Designing a nanobody against the bacterial UPF0235 protein NIDE3568

The surface that our nanobody covers on NIDE3568 is built from helices, a short stretch of strand and the neighbouring loops, and it mixes charged side chains with nonpolar ones. Nothing here is measured in a laboratory: the structures are computed, and every outcome is judged from the modelled interface.

The target sequence: MREPQATEREQAVRATSEGVTISVHVQPKASRSECAGLHGHAVKIRIAAPPADGAANAELCRFLARCCEVPLSAVHILSGAGSRQKRVLVKGRTAEQVRAQLHLE

The starting binder: QWQLVESGGGLVQAGGSLRLSCTASGRISSRIRMGWYRQTAGNEREWVAYITSGGFARYADSVKGRFTISRDNAKNTVYLQMNSLKPEDTAVYYCAANGPGGPTFRTEEDITSWGQGTPVTVSS

A model of the two together, with the target as the first chain:
């Protein structure tokens, strides 16, 4: 049985006055970086980097910039830098575009 | 094991239209992009278009406004409608798919599956 996902993806990827925020649950130490779908109100993202603080965050920002086809400078971690649960800002795209590029349609 | 099978290529006069099809055998993850690259002899493949499983489409500038990509998920098939064809569109067209959850389609390194290619010739 498939649940409705509209509210979950709207909560995970939200438009704000500064851009689009993404609630992310990070799985480090992956063999490759990839979107793994919604888990509750967050996007699960596997990251090909060790869990050491700076490496996983840097790879997450690079990965999201590639997904959304924006410069790296348009991607900022807003909160949760030392946590697997993070909020990330992406500038230069609409929430609909971000949801599509993260495979949340 | 799944494969991409293209069809619909051929010879057409400039200004004409062709529709390419690409069918995936087996199950395709909902978290992949499918699309098209093309290649002329002696050159690298160039990206043409892609579509996400939910129907979000992107196009190379050289084909924007003339080509339309669409997807029939029930048939595991992606279509490329090519209108207003020019001799410069002459190439072998390859269907492609990236890996599940991959970040982009626009770099060959992210492509995990390729079709065999279907030749398109546009005569003046």
């Amino acid at each position: 049985m498939r649940e409705p996902q509209a509210t979950e993806r709207e909560q995970a990827v939200r438009a704000t006055s500064e851009g689009v925020t993404i609630s992310v649950h990070v799985q480090p130490k992956a063999s490759r970086s990839e979107c793994a779908g919604l888990h509750g109100h967050a996007v699960k993202i596997r990251i090909a980097a060790p869990p050491a603080d700076g490496a996983a965050n840097a790879e997450l920002c690079r990965f999201l910039a590639r997904c959304c086809e924006v410069p790296l400078s348009a991607v900022h971690i807003l909160s949760g830098a030392g946590s697997r649960q993070k909020r990330v800002l992406v500038k230069g795209r609409t929430a609909e575009q971000v949801r599509a590029q993260l495979h949340l349609e | 094991q799944w494969q991409l099978v293209e069809s619909g290529g051929g010879l057409v006069q400039a200004g004409g239209s062709l529709r390419l099809s690409c069918t995936a055998s087996g199950r395709i993850s909902s978290r992949i992009r499918m699309g098209w690259y093309r290649q002329t002899a002696g050159n690298e493949r160039e990206w043409v278009a892609y579509i996400t499983s939910g129907g979000f489409a992107r196009y190379a500038d050289s084909v924007k406004g003339r080509f339309t990509i669409s997807r029939d998920n029930a048939k595991n098939t992606v279509y490329l409608q090519m209108n207003s064809l020019k001799p410069e569109d002459t190439a072998v067209y390859y269907c492609a798919a990236n890996g599940p959850g991959g970040p982009t389609f626009r770099t060959e390194e992210d492509i995990t599956s390729w079709g065999q290619g279907t030749p398109v010739t546009v005569s003046s």

Residues are numbered sequentially along each chain, with no antibody numbering scheme. Every substitution is in the binder, whose binding loops are CDR1, CDR2 and CDR3. Each candidate is built from the running best and compared with it.

Take Ser53Phe and Phe56Tyr in CDR2, with Gly102Arg in CDR3. Ser53 has no lasting contact, Phe56 rests on the target's Gln97, Ala100 and Gln101, and the Gly102 backbone hydrogen-bonds to target His103. Does this candidate bind better in the model?

Prediction: Yes, binding goes up, and this becomes the running best. Phe53 grazes target Glu105, Tyr56 keeps the same helical partners, and Arg102 lies against target Arg32 despite their like charges. The added packing may help, but we cannot yet credit any one substitution.

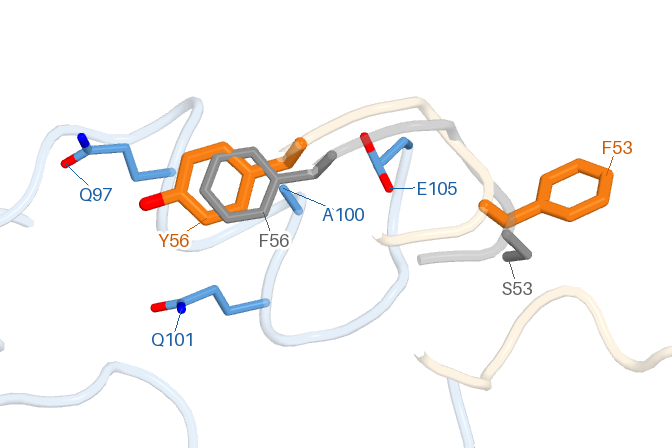
Phe56Tyr and Ser53Phe, with old side chains in gray, new ones in orange, and target Gln97, Ala100, Gln101 and Glu105 in blue. Here and below, any dashes link polar atoms that lie close in one sampled model; only those that persist from model to model count as bonds in the text.

Arg102Lys keeps the positive charge of the side chain lying against target Arg32. What is its effect on predicted affinity?

Prediction: Affinity decreases sharply, so Arg102 stays. Lysine finds no stable partner, and binder Tyr50 loses its hydrogen bond to target Gln101. Arginines can stack their flat guanidinium groups, so shape probably matters more than charge here.

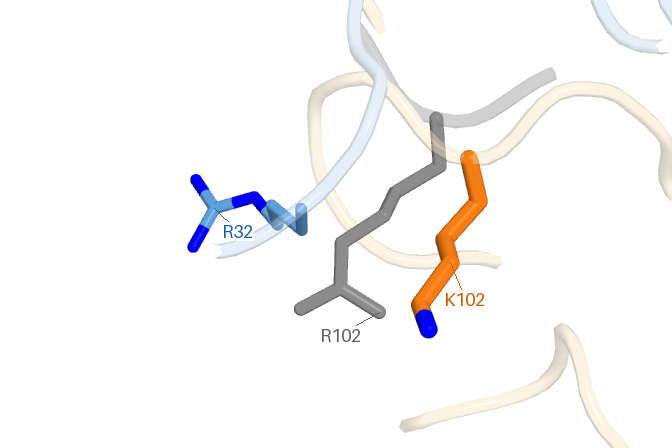
Arg102Lys beside target Arg32.

Now combine Arg33His, Arg58Asn and Pro103Met. Arg33, in CDR1, hydrogen-bonds to the target backbone at Cys67 and Gln101; Arg58, in CDR2, forms a salt bridge with target Glu69; Pro103, in CDR3, sits on target Phe63 and Arg66. Might we expect poorer binding?

Prediction: Yes, much poorer binding is expected, and the candidate is dropped. The binder shifts, and although Met103 reaches more of the target, the salt bridge from position 58 is gone, as is binder Thr52's hydrogen bond to target Glu105. Wider nonpolar contact apparently cannot repay these losses.

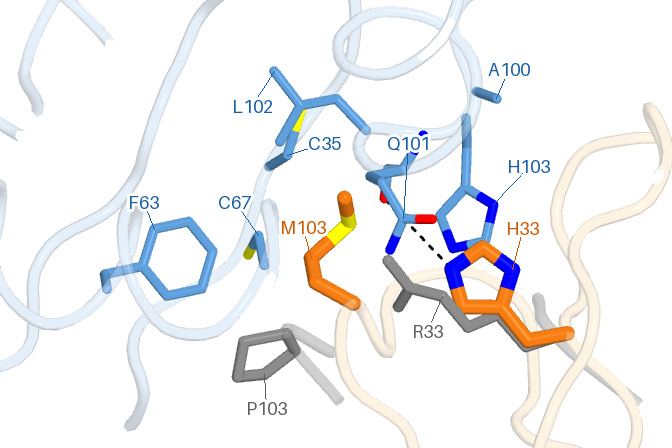
Pro103Met and Arg33His among target residues including Phe63, Cys67, Gln101 and His103.

Phe53Ser and Arg102Gly restore starting residues where the binder touches target Glu105 and Arg32, while Ala57Thr changes a CDR2 residue with no regular partner. Is this predicted to improve on the running best?

Prediction: No, it is a step backward, and we leave it. Ser53 and Thr57 hold on to nothing in the target, and Gly102 only brushes its Arg32 and His103. Losing the arginine's packing is a plausible cause, given the lysine result.

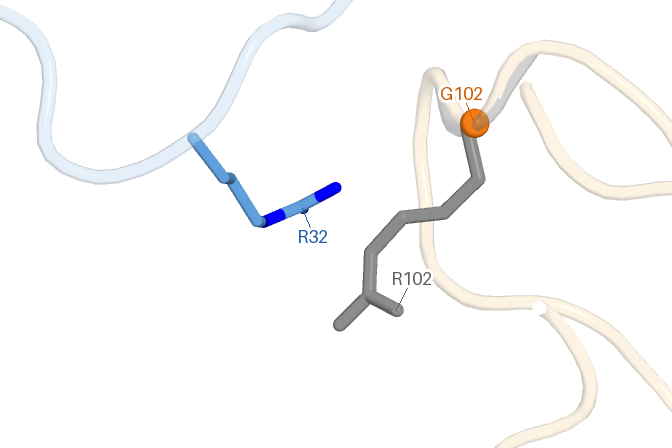
Arg102Gly beside target Arg32.

Within CDR3, consider Pro100Lys, Gly101Thr and Arg106Asn. Pro100 skims target Glu34, Gly101 makes a backbone-to-backbone hydrogen bond with target Cys35, and Arg106 pairs with target Glu69. Does modelled binding improve?

Prediction: No, it binds far worse, and none is kept. Thr101 leans on target Glu34 without the backbone bond, Asn106 cannot make the salt bridge, and Lys100 settles on no partner. Either lost polar interaction could contribute.

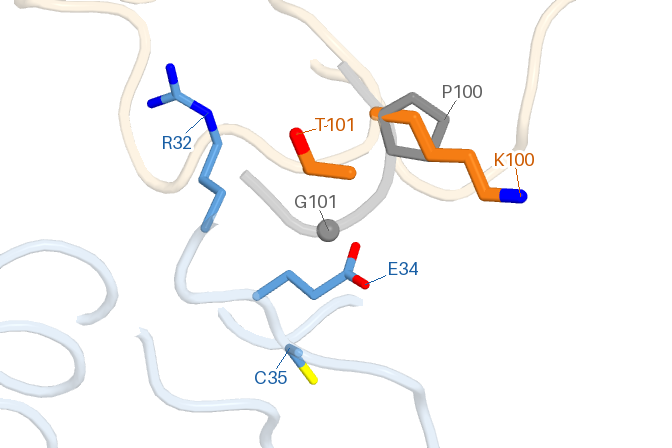
Gly101Thr and Pro100Lys with target Arg32, Glu34 and Cys35.

Gly99Asp puts an acid at a CDR3 position that has no consistent target contact. How does computed affinity respond?

Prediction: There is no discernible effect, so Gly99 remains. Asp99 lightly touches target His103, while binder Arg31 and Arg33 trade old hydrogen bonds for new ones. The gains and losses may simply cancel.

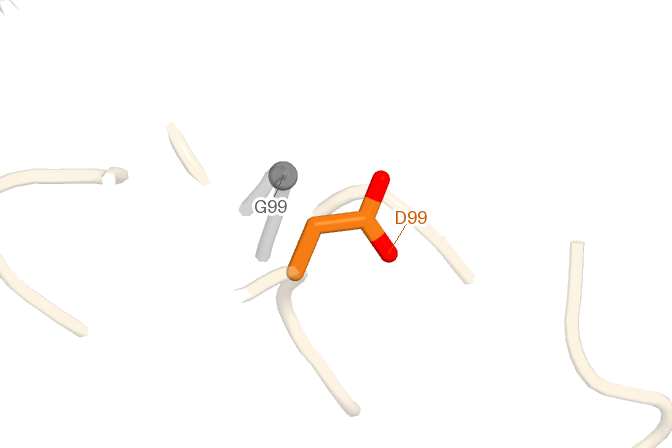
Gly99Asp, with no target residue near enough to draw.

Next door, Asn98Leu makes a polar residue nonpolar, again where there is no lasting target contact. Might this be expected to bind more poorly?

Prediction: No, it should bind better, and it becomes the running best. Leu98 itself only grazes target His103. Elsewhere some contacts give way, and hydrogen bonds appear from binder Arg31 and Arg33 to the target backbone at Glu105 and Ala100, and from the binder's Arg102 backbone to target His103. The benefit seems indirect, perhaps through the way the loops settle.

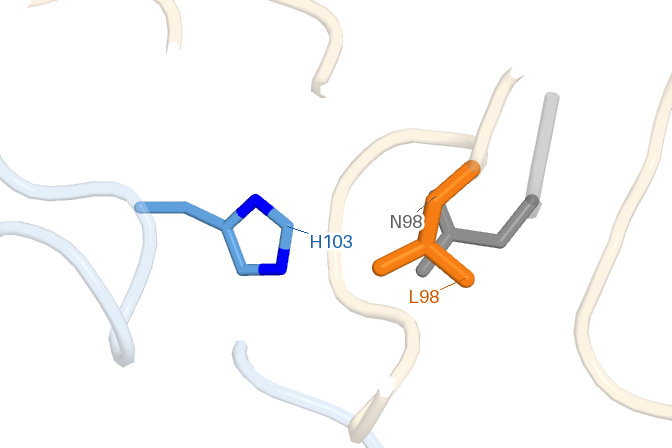
Asn98Leu beside target His103.

Consider Arg33Asn with Tyr50Phe and Gly54His in CDR2. The old residues all make hydrogen bonds to the target: Arg33 to Ala100 and Gln101, Tyr50 to Glu69 and Gln101, and the Gly54 backbone to Glu105. Is an improvement predicted?

Prediction: No, this is a large step backward and is discarded. The binder can no longer be placed reliably, so we cannot read new contacts. Asparagine's shorter reach and phenylalanine's missing hydroxyl plausibly undo the polar network.

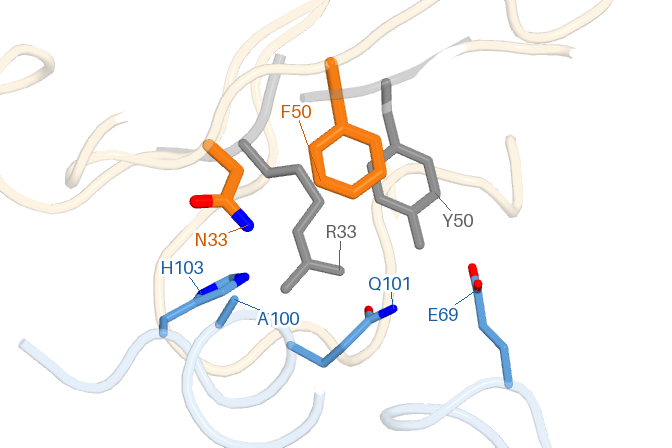
Arg33Asn and Tyr50Phe with target Glu69, Ala100, Gln101 and His103.

Tyr56Phe, Arg102Tyr and Pro103Gly all alter packing. Tyr56 covers target Gln97, Ala100 and Gln101, Arg102 meets target Arg32 and His103, and Pro103 rests on target Phe63 and Arg66. Does predicted binding go up?

Prediction: No, it falls a long way, and the running best stands. Phe56 loses target Gln101, and Tyr102 still lies on target Arg32 but lacks the backbone bond to His103. Gly103 scarcely reaches the target, so losing proline's bulk and rigidity may be part of the cost.

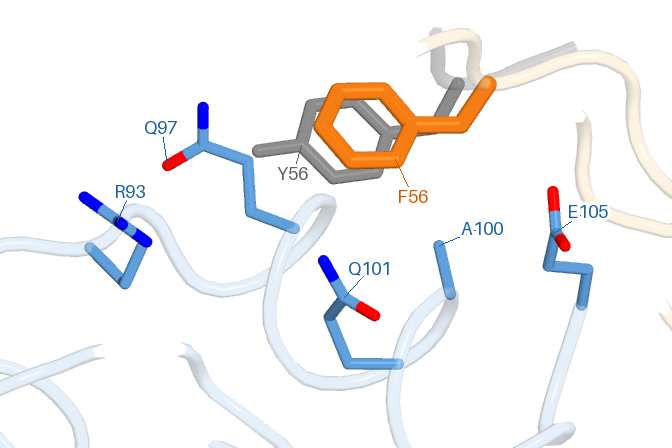
Tyr56Phe with target Arg93, Gln97, Ala100, Gln101 and Glu105.

Ala57Thr now comes alone, at a position that still has no regular target partner. What happens to predicted affinity?

Prediction: Nothing discernible, and Ala57 stays. Threonine does not engage the target either. This suggests that the earlier setback involving it came from the changes at binder position 53, 102 or both.

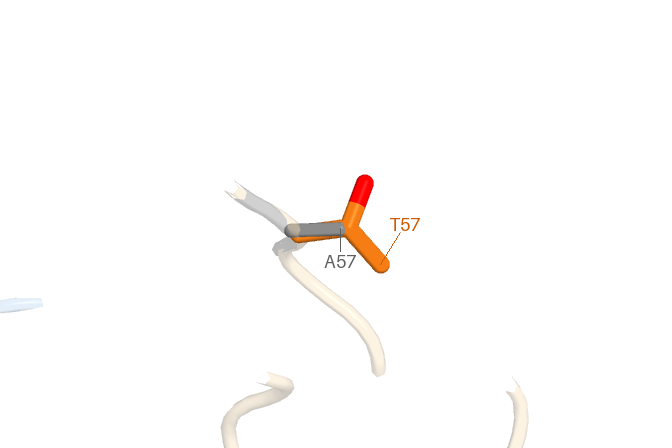
Ala57Thr, with no target residue within drawing distance.

Tyr56Asn replaces the ring lying across target Gln97, Ala100 and Gln101 with a small amide. Should we expect weaker binding?

Prediction: Yes, weaker binding is expected, so Tyr56 is retained. Asn56 packs only against target Ala100. This face of the helix appears to reward the coverage of a broad aromatic ring.

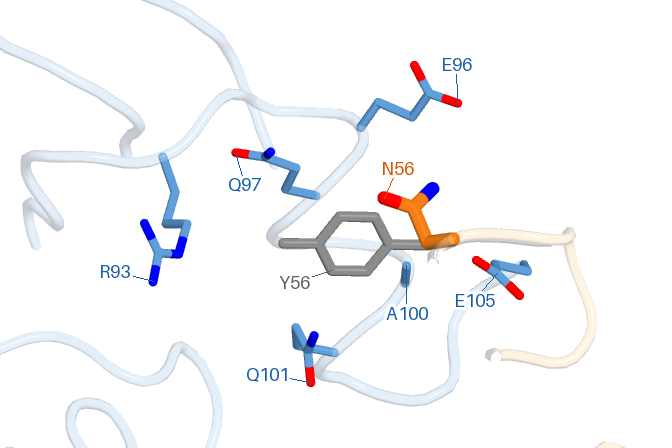
Tyr56Asn among target residues including Gln97, Ala100 and Gln101.

Gly101Tyr adds a large ring where the binder backbone hydrogen-bonds to that of target Cys35. Is the candidate predicted to beat the running best?

Prediction: No, it is a major step backward, and glycine stays. Tyr101 presses against target Glu34, Cys35 and Ala36, but the backbone bond disappears, just as with threonine. A side chain here probably keeps the loop from approaching the strand closely enough.

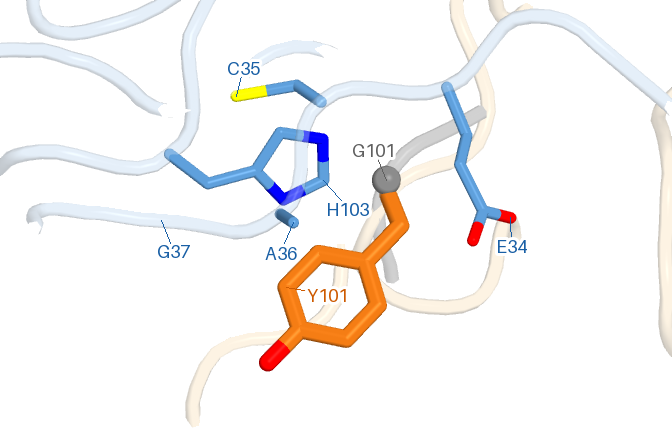
Gly101Tyr with target Glu34, Cys35, Ala36, Gly37 and His103.

Now take Tyr56Phe, Gly99Pro and Arg102Gly. Tyr56 lies on the target helix, Gly99 now brushes target His103, and Arg102 engages target Arg32 and His103. Do these make modelled binding stronger?

Prediction: No, binding is much weaker, and we set them aside. Phe56 keeps the helical contacts, but Pro99 has no partner, Gly102 gives up the packing on target Arg32, and binder Arg33 loses a hydrogen bond to target Gln101. The missing arginine is a likely contributor, and proline may also constrain the loop.

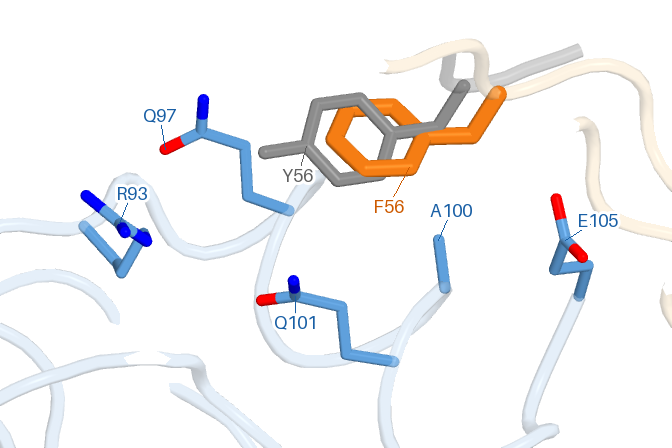
Tyr56Phe near target Arg93, Gln97, Ala100, Gln101 and Glu105.

Thr52Ile in CDR2 comes with Gly101Phe and Thr104Tyr in CDR3. Thr52 touches target Ala100 and hydrogen-bonds to Glu105, Gly101 bonds to target Cys35, and Thr104 skims target Arg66 and Glu69. What is the effect on computed affinity?

Prediction: Affinity decreases greatly, and the running best is unchanged. No dependable bound arrangement emerges. A ring at position 101 is suspect after the tyrosine result, though the other substitutions may add to the loss.

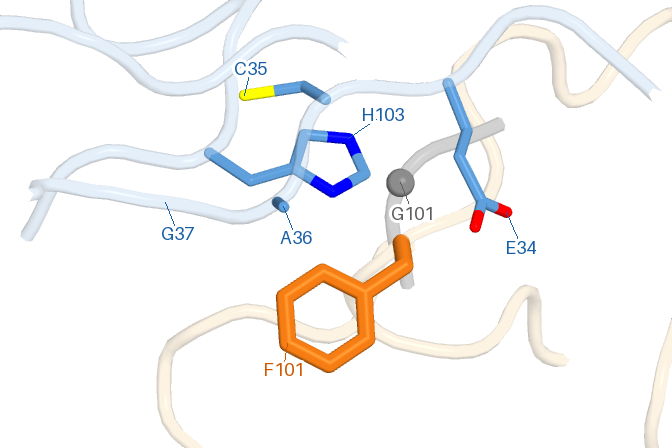
Gly101Phe with target Glu34, Cys35, Ala36, Gly37 and His103.

Tyr56Val, Arg58Thr and Thr104Ile change the ring on the target helix, a salt bridge to target Glu69, and a light contact with target Arg66 and Glu69. Might poorer binding be expected?

Prediction: Yes, far poorer, so none carries forward. The modelled complex is too uncertain to interpret. We can only infer that short branched side chains replace neither the ring's coverage nor the arginine's charge.

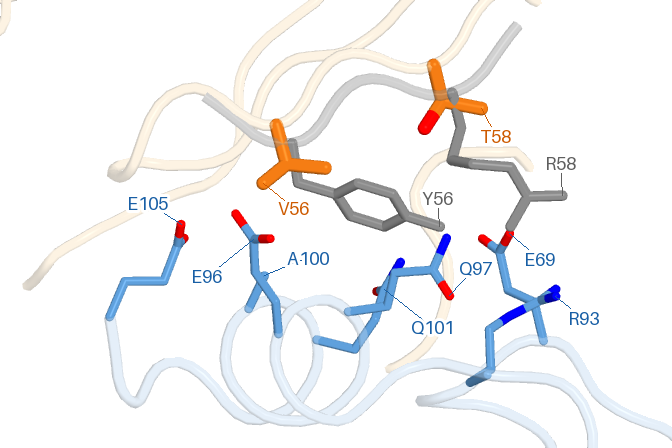
Tyr56Val and Arg58Thr among target residues including Glu69, Gln97, Ala100 and Gln101.

Gly54His, Gly55Tyr and Gly101Gln each add a side chain where there was none. In CDR2, Gly54 bonds through its backbone to target Glu105, which Gly55 grazes, while Gly101 pairs with target Cys35. Is this predicted to be an improvement?

Prediction: No, it is a long step backward, and the glycines stay. With no trustworthy placement of the binder, contacts cannot explain the result. Crowding where the backbone comes close to the target is a reasonable guess.

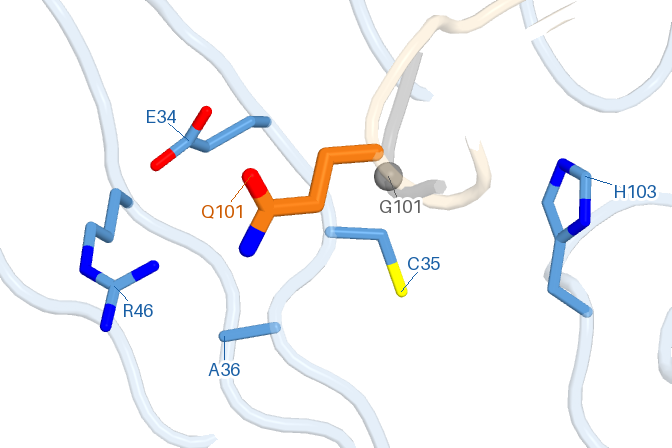
Gly101Gln with target Glu34, Cys35, Ala36, Arg46 and His103.

Consider Ile32Ser in CDR1, with Thr104Ser and Thr107Asp in CDR3. Ile32 and Thr107 have no persistent target contact, and Thr104 lightly touches target Arg66 and Glu69. Does this candidate bind better in the model?

Prediction: Yes, binding goes up, and this becomes the running best. Asp107 forms a salt bridge with target Arg66, Ser104 brushes that arginine, and Ser32 stays unengaged. Binder Phe53 and Pro103 also gain packing on target Glu105 and Cys67, respectively. The new charge pair is an attractive explanation, but it is not tested alone.

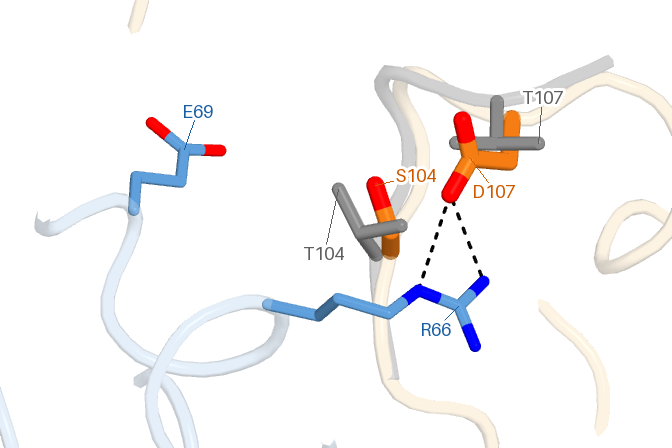
Thr104Ser and Thr107Asp with target Arg66 and Glu69.

That candidate is the best overall, with a confidently modelled interface and far better predicted binding than the start. It carries Ile32Ser, Ser53Phe, Phe56Tyr, Asn98Leu, Gly102Arg, Thr104Ser and Thr107Asp.

Its sequence: QWQLVESGGGLVQAGGSLRLSCTASGRISSRSRMGWYRQTAGNEREWVAYITFGGYARYADSVKGRFTISRDNAKNTVYLQMNSLKPEDTAVYYCAALGPGRPSFRDEEDITSWGQGTPVTVSS

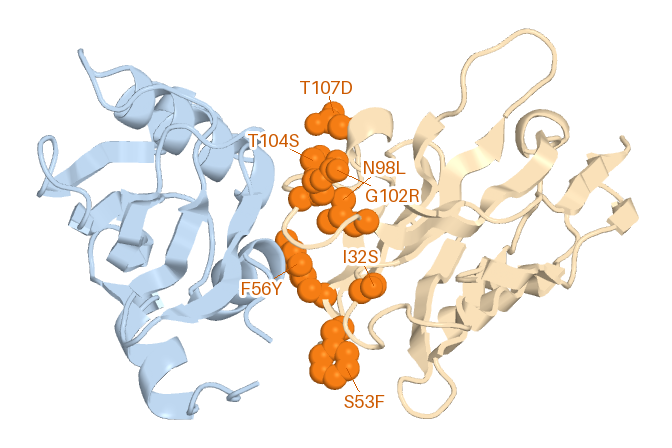
The final complex, with the target pale blue, the binder pale orange, and side chains that differ from the start as orange spheres.

So what does this target want from a binder? Single substitutions give the clearest answers. The predictions favor glycine at binder position 101 for backbone pairing with target Cys35, arginine at 102 against target Arg32, an aromatic ring at 56 over target Gln97, Ala100 and Gln101, and leucine at 98, probably for indirect support.

With less certainty, since the evidence is contacts and combined substitutions, they favor a polar network from binder Arg33, Tyr50, Arg58 and Arg106 around target Glu69 and Gln101, with binder Thr52 and Gly54 holding target Glu105. They also favor a compact proline at 103 on target Phe63, Arg66 and Cys67, and acidic side chains at binder positions 107, 109 and 110 around target Arg66.

The predictions argue against treating lysine as a stand-in for arginine at 102, shrinking the ring at 56, removing the salt bridges to target Glu69, or adding bulk at 101, where a side chain can touch more of the target and still cost the backbone its hydrogen bond.